# Tuning a nanobody against a bacterial DNA-binding protein

The surface this nanobody covers is mostly helical, with a short loop at one edge. It belongs to a bacterial DNA-binding protein and mixes positively charged side chains with aromatic rings and small nonpolar residues.

Target sequence: MPKTKNLGIDLTPPAEVALAAEKGLALRRKYKRGGTNVGVARARDLKGRKSLSTQTIKRMVYFFQRHEIDKQAENFGNEDDPSAGYVAWLLWGGDPGRAWAEKLAAEIKASEGKPKDG

Starting nanobody: QVQLQESGGGLVQPGGSLRLSCAASGFTLSNYPMSWVRQAPGEGREWVSDIGPRYGFTFYADSVKGRFTIARDNVKNTLYLLMDSLKSDDTAVYYCARVAPGGGDGPNDYDHWGQGTQVTVSS

Structure prediction before any mutation:
């Protein structure tokens, strides 16, 4: 019942986010690098398309924003010899996960009634 | 040149409150994830709280959740840690630190630290 008086937010990962997380898990198994137990747990929830908490969305936004600067590396995205950063990126949902979490960030911020002076 | 300068520490009784400040210069504070990290005597450094860039979502260690509040004033380019319900276990030097980019989902790396401010909670 997400659509109530407070305009509930759908927190179920889209299929493309689940697929990115699944790729992250596969690359991590193959190359034995990237991510932590937190990232693996995140990827399992994303792969299973479990409805997430707003706290989890905030952590995804934080992860992608922190890692965004590093994404400028020329070899980011190389699946044949993935960097640890790329594997972690995928565990957290990859580019689809970033786009999804950023979209939700704006909705979450608005729903929390952030104080403003204008 | 990036600089971080903490202030606001001191001696306080259990249950008391303090507000720490971290004045940043040489960069725009809201463009970087920022942390408070503390170090008790003879111990390693312990992460306390993060605030993310842009949206400013906040995160806390379980040991301080509900008692501490991290905040950012973008006009003053200053980071804060409001500490309530202080306990003797909170005695430490408190550092503000800028989170280095990258590192995946591992522990934070920091590329700049302040000099720290002492917080002492004594009964």
């Amino acid at each position: 019942m997400p659509k109530t008086k407070n305009l509930g937010i759908d927190l179920t990962p889209p299929a493309e986010v689940a697929l990115a997380a699944e790729k992250g898990l596969a690359l991590r198994r193959k190359y034995k690098r990237g991510g932590t137990n937190v990232g693996v747990a995140r990827a399992r929830d994303l792969k299973g398309r479990k409805s997430l908490s707003t706290q989890t969305i905030k952590r995804m936004v934080y992860f992608f924003q922190r890692h965004e600067i590093d994404k400028q590396a020329e070899n980011f995205g190389n699946e044949d010899d993935p960097s640890a950063g790329y594997v972690a990126w995928l565990l957290w949902g990859g580019d689809p996960g970033r786009a999804w979490a950023e979209k939700l960030a704006a909705e979450i911020k608005a729903s929390e009634g952030k104080p403003k002076d204008g | 040149q990036v600089q971080l300068q903490e202030s606001g520490g001191g001696l306080v009784q259990p249950g008391g409150s303090l507000r720490l400040s971290c004045a940043a210069s040489g960069f725009t504070l809201s463009n970087y994830p920022m942390s408070w990290v503390r170090q008790a005597p003879g111990e390693g450094r312990e992460w306390v709280s993060d605030i993310g860039p842009r949206y400013g979502f906040t995160f806390y260690a379980d040991s301080v959740k509900g008692r501490f509040t991290i905040a950012r004033d973008n006009v003053k380019n200053t980071l804060y840690l409001l500490m309530d319900s202080l306990k003797s276990d909170d005695t430490a030097v408190y550092y503000c630190a800028r989170v280095a980019p990258g590192g995946g989902d591992g522990p934070n790396d920091y590329d700049h630290w302040g000099q720290g401010t002492q917080v002492t909670v004594s009964s």

Nothing here is measured: the structures are predictions, and every statement about binding is inferred from them. Residues are numbered sequentially along each chain, with no antibody numbering scheme.

The nanobody begins with its CDR2 loop around target Val61 and Tyr62, while CDR3 reaches from target Arg66 to Thr36 and Trp92. Each variant changes the best nanobody so far, called the template, and is compared with it.

## Pro33Trp + Gly104Glu + Asp105Val

With Pro33Trp + Gly104Glu + Asp105Val, predicted binding is greatly reduced. In the template, Pro33 rests against target Tyr62 and Arg66, Gly104 grazes the surface, and Asp105 hydrogen-bonds to target Thr36, Gly39 and Trp92. Valine has no polar side chain to make such bonds, and the other changes add bulk. Any of these could be responsible, and the variant has no reliable docked position to inspect.

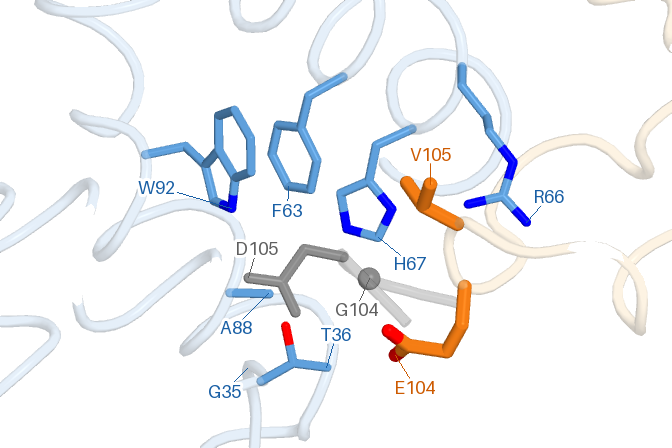
Asp105Val and Gly104Glu are overlaid on the template's pose near target Thr36, Phe63 and Trp92, with old side chains gray, new ones orange and target residues blue. Dashes in these pictures mark polar contacts in a single prediction; some don't hold up in repeat predictions, and the text doesn't count them.

## Phe57Leu + Gly104Thr + Asp105Ser

The Phe57Leu + Gly104Thr + Asp105Ser variant is predicted to bind far more weakly. It gives up both the charge of Asp105 and the ring of Phe57, which lies against target Lys58, Val61 and Ala105. No convincing complex emerges, and the effects of the three changes cannot be separated.

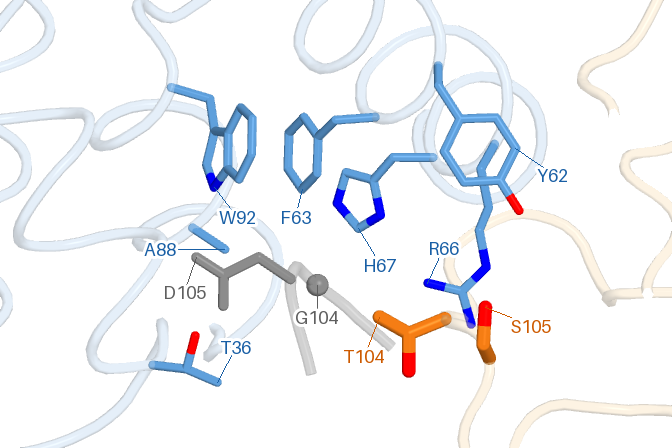
Asp105Ser and Gly104Thr are overlaid on the template's pose near target Thr36, His67 and Trp92.

## Pro53Ala

Pro53Ala leaves predicted binding essentially unchanged. The CDR2 proline sits against target Tyr62 and Gln65, whereas alanine hydrogen-bonds to Gln65 through its backbone. Nanobody Gly106 also gains a backbone bond to target Arg66. The gains may offset the lost packing, and the starting design remains the template.

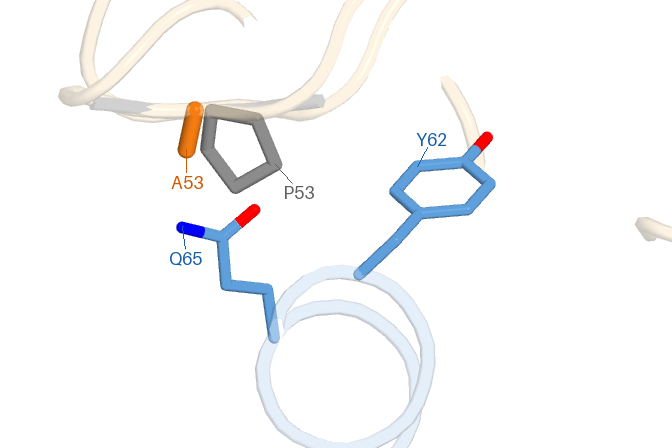
Pro53Ala is shown beside target Tyr62 and Gln65.

## Arg54Lys + Gly104Ser + Asn108Tyr

Together, Arg54Lys + Gly104Ser + Asn108Tyr make a better predicted binder, which becomes the template. All three original residues only brush the target. Now Lys54 forms a salt bridge with target Glu102, the Ser104 backbone hydrogen-bonds to target Arg66, and Tyr108 lies against target Tyr62 and Arg66.

Nanobody Phe59 also reaches target Gln55, while Asp105 loses its packing against target Thr36 but keeps its hydrogen bonds. Firming up marginal contacts plausibly explains the gain, though no single change can take the credit.

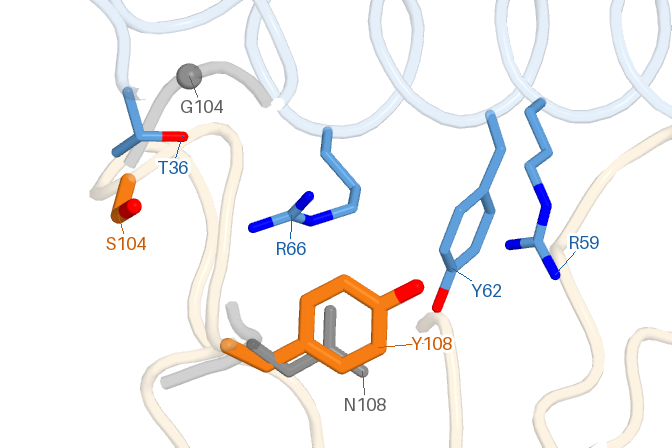
Gly104Ser and Asn108Tyr are shown near target Arg59, Tyr62 and Arg66, with the earlier nanobody overlaid on the new pose.

## Phe57Val

Phe57Val is expected to reduce affinity sharply. The short, branched valine probably cannot span the patch that phenylalanine covers on target Lys58, Val61 and Ala105. This change alone leaves the nanobody without a dependable placement, suggesting that the ring is an anchor.

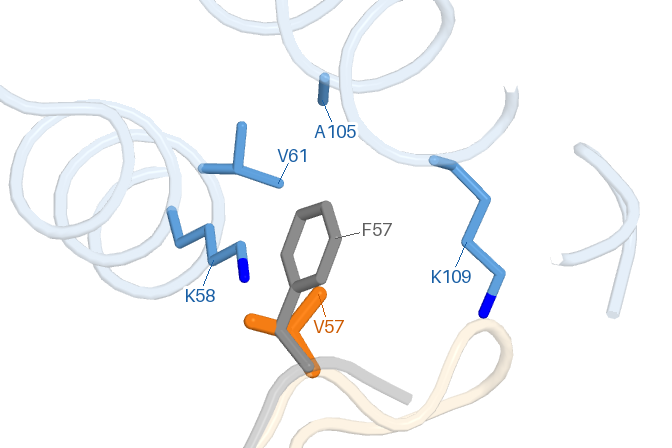
Phe57Val is overlaid on the template's pose beside target Lys58, Val61 and Ala105.

## Asp105Lys

The predicted effect of Asp105Lys is strongly negative. Aspartate nestles against target Gly35, Phe63 and Trp92, hydrogen-bonding to the backbone of Thr36 and Gly39 and the side chains of Thr36 and Trp92. Lysine holds no lasting contact, and nanobody Ser104 and Tyr108 lose contacts too. The site appears to want a compact hydrogen-bond acceptor, whereas lysine is a long, positively charged donor.

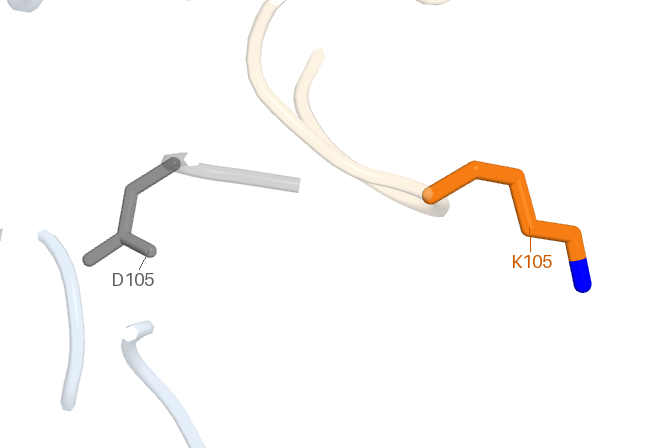
Asp105Lys is shown with the template overlaid on the variant's pose.

## Pro53His + Tyr55Lys + Asp105Thr

Combining Pro53His + Tyr55Lys + Asp105Thr gives a much poorer predicted binder. In the template, Pro53 touches target Gln65, while Tyr55 covers target Val61 and Ala105 and hydrogen-bonds to Glu102 and Lys109. Losing this ring along with the Asp105 carboxylate may weaken both loops' hold, but the modelled complex is too uncertain to apportion blame.

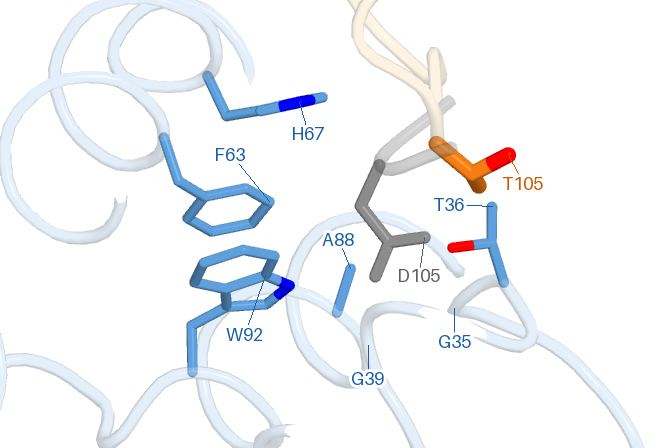
Asp105Thr is shown with target Thr36, Gly39, Phe63 and Trp92.

## Gly102Ile

Gly102Ile reduces predicted binding. The CDR3 glycine makes a backbone-to-backbone hydrogen bond with target Arg66, while isoleucine merely skims Arg66, His67, Ile69 and Asp70. The bonds from nanobody Ser104 to target Arg66 and from Asp105 to the target Thr36 side chain also disappear. A bulky residue probably stops the loop from settling as close.

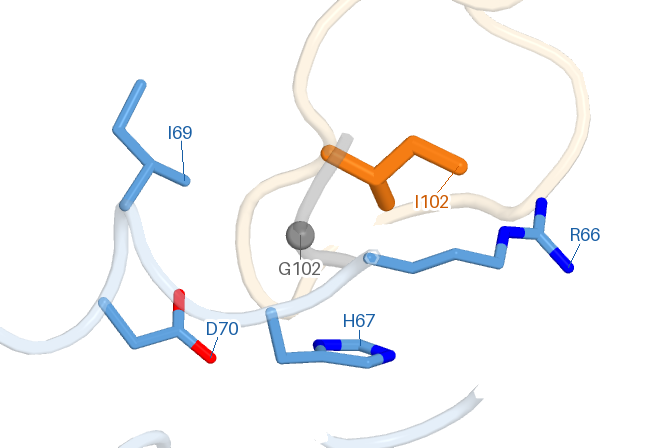
Gly102Ile is shown near target Arg66, His67, Ile69 and Asp70.

## Gly106Lys

With Gly106Lys, the nanobody is predicted to bind more weakly. Glycine lightly touches target Thr36 and Val38, but lysine finds no stable partner, and nanobody Ser104 again loses its bond to target Arg66. The loop may need glycine's flexibility, or extra positive charge may be unwelcome near this basic surface.

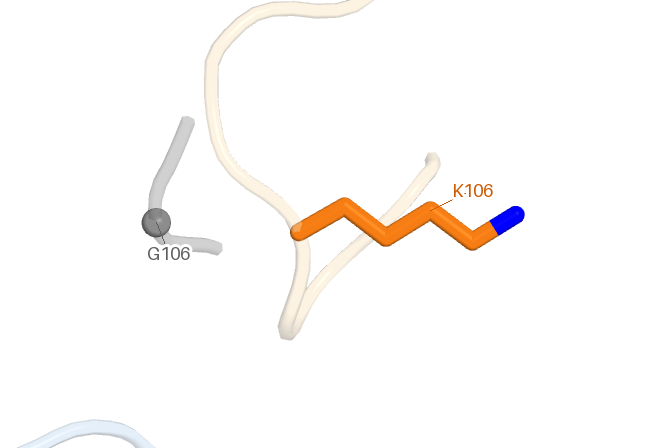
Gly106Lys is shown with the template overlaid on the variant's pose.

## Tyr108Trp

Tyr108Trp has a negative predicted effect, so tyrosine stays. Tyrosine lies against both target Tyr62 and Arg66, whereas tryptophan keeps only Arg66. The larger ring system seems a poorer fit for this spot.

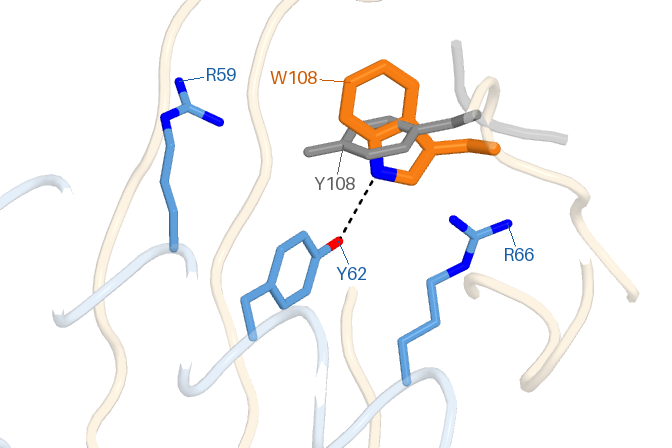
Tyr108Trp is shown beside target Arg59, Tyr62 and Arg66.

## Tyr55Arg + Val99Ile + Asp105Asn

Predicted binding is severely reduced by Tyr55Arg + Val99Ile + Asp105Asn. The changes remove the Tyr55 ring, enlarge a valine that touches target Arg66, and replace the Asp105 carboxylate with a neutral amide. With no trustworthy pose and three changes at once, the variant cannot show whether asparagine alone would be tolerated.

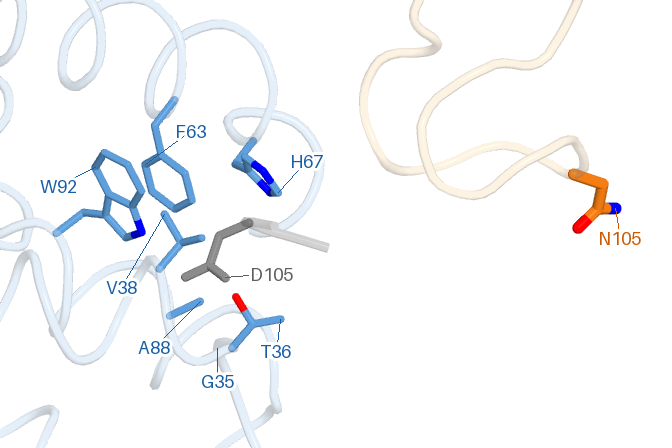
Asp105Asn is overlaid on the template's pose near target Thr36, Phe63 and Trp92.

## Pro107Glu

Pro107Glu improves predicted binding and is carried forward. Neither residue at this CDR3 position holds a steady contact with the target, and nanobody Val99 loses its packing against target Arg66, so the contacts do not explain the gain. Long-range attraction to the basic surface or a more relaxed loop are possibilities.

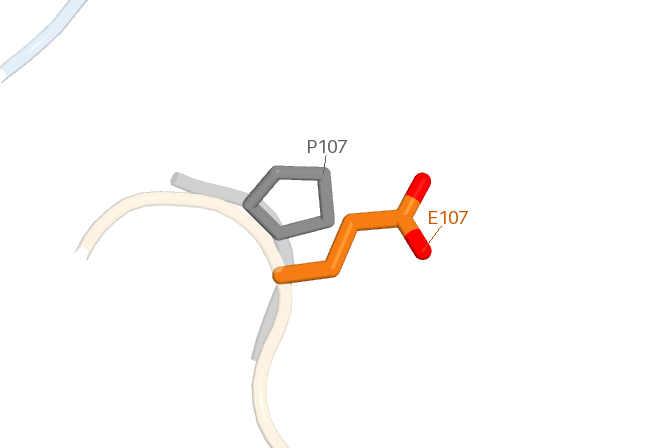
Pro107Glu is shown with no target residue near enough to draw.

## Pro101Asn

The Pro101Asn variant is a poorer predicted binder. Proline grazes target Arg66 and Ile69, and asparagine does much the same while also brushing Gln65. Nanobody Val99 even regains its contact with target Arg66. The contacts offer no clear cause, though proline's rigidity may help hold CDR3 in shape.

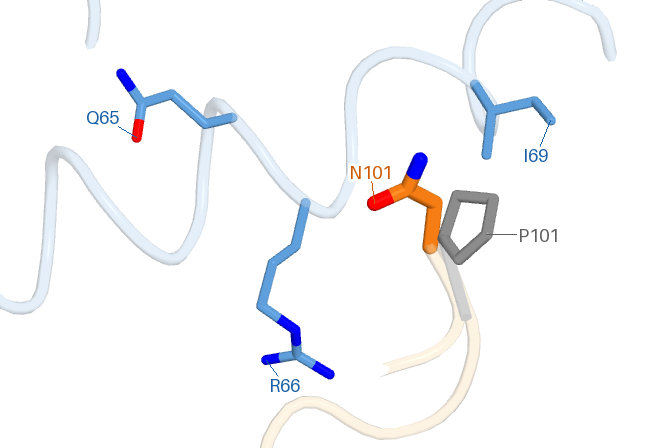
Pro101Asn is shown near target Gln65, Arg66 and Ile69.

## Asp105Ser

On its own, Asp105Ser is expected to reduce affinity greatly. Serine keeps none of aspartate's network around target Thr36, Gly39 and Trp92. Nanobody Ser104 and Tyr108 also lose their interactions with target Arg66, although Val99 regains one. Being small and polar is apparently not enough here: the site seems to need aspartate's reach, its charge or both.

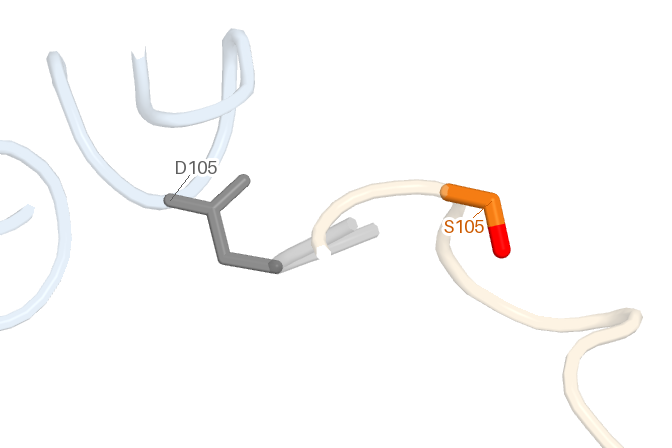
Asp105Ser is shown with the template overlaid on the variant's pose.

## Phe57Trp

With Phe57Trp, the nanobody is predicted to bind more tightly, and the change is kept. Tryptophan retains phenylalanine's contacts with target Lys58, Val61 and Ala105 and adds Tyr62. That target tyrosine now hydrogen-bonds to the backbone of nanobody Pro53, Gly56 and Trp57.

Nanobody Pro33 and Asp50 let go of target Tyr62, and Asp50 forms a salt bridge with target Arg59 instead. The larger ring probably helps both by covering more surface and by reorganizing the contacts around it.

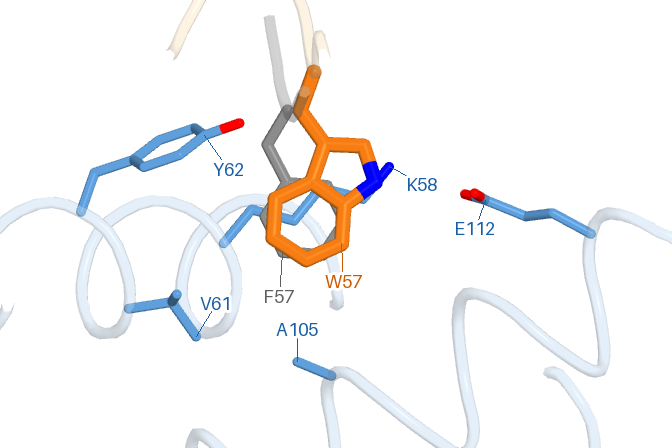
Phe57Trp is shown with target Lys58, Val61, Tyr62 and Ala105.

## The final design and what the target favors

The best design carries Arg54Lys + Phe57Trp + Gly104Ser + Pro107Glu + Asn108Tyr. It is predicted to bind far more tightly than the starting nanobody, with a confidently modelled interface.

Final sequence: QVQLQESGGGLVQPGGSLRLSCAASGFTLSNYPMSWVRQAPGEGREWVSDIGPKYGWTFYADSVKGRFTIARDNVKNTLYLLMDSLKSDDTAVYYCARVAPGGSDGEYDYDHWGQGTQVTVSS

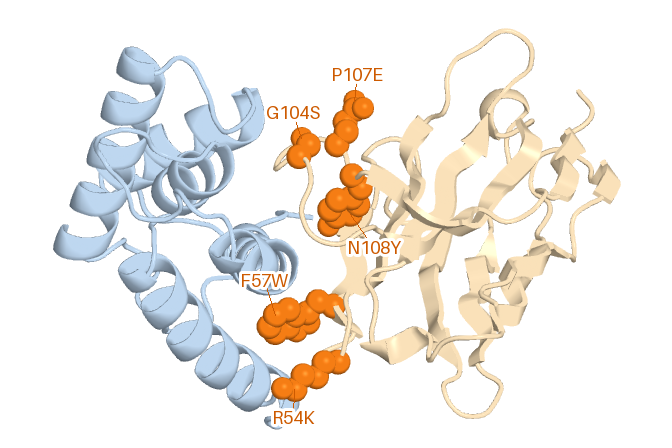
The final complex shows the target in pale blue and the nanobody in pale orange, with side chains that differ from the start as orange spheres.

The predictions favor two anchors on the nanobody. One is aspartate at 105, bonding to target Thr36, Gly39 and Trp92. The other is a large aromatic at 57, with tryptophan the best of those tried, flanked by Tyr55 and Phe59 over the target helix bearing Lys58, Val61 and Tyr62.

Between the anchors, they favor a CDR3 whose backbone lies close to target Arg66 at positions 102 and 104. They also favor proline at 101, glycine at 102 and 106, and tyrosine at 108, which in the final model lies against target Arg66 and hydrogen-bonds to Arg59. Glutamate is preferred to proline at 107, even without a direct partner.

The changes to avoid, by these predictions, are replacing Asp105, shrinking the side chain at 57, adding bulk at 102 or beyond tyrosine at 108, and putting lysine at 106.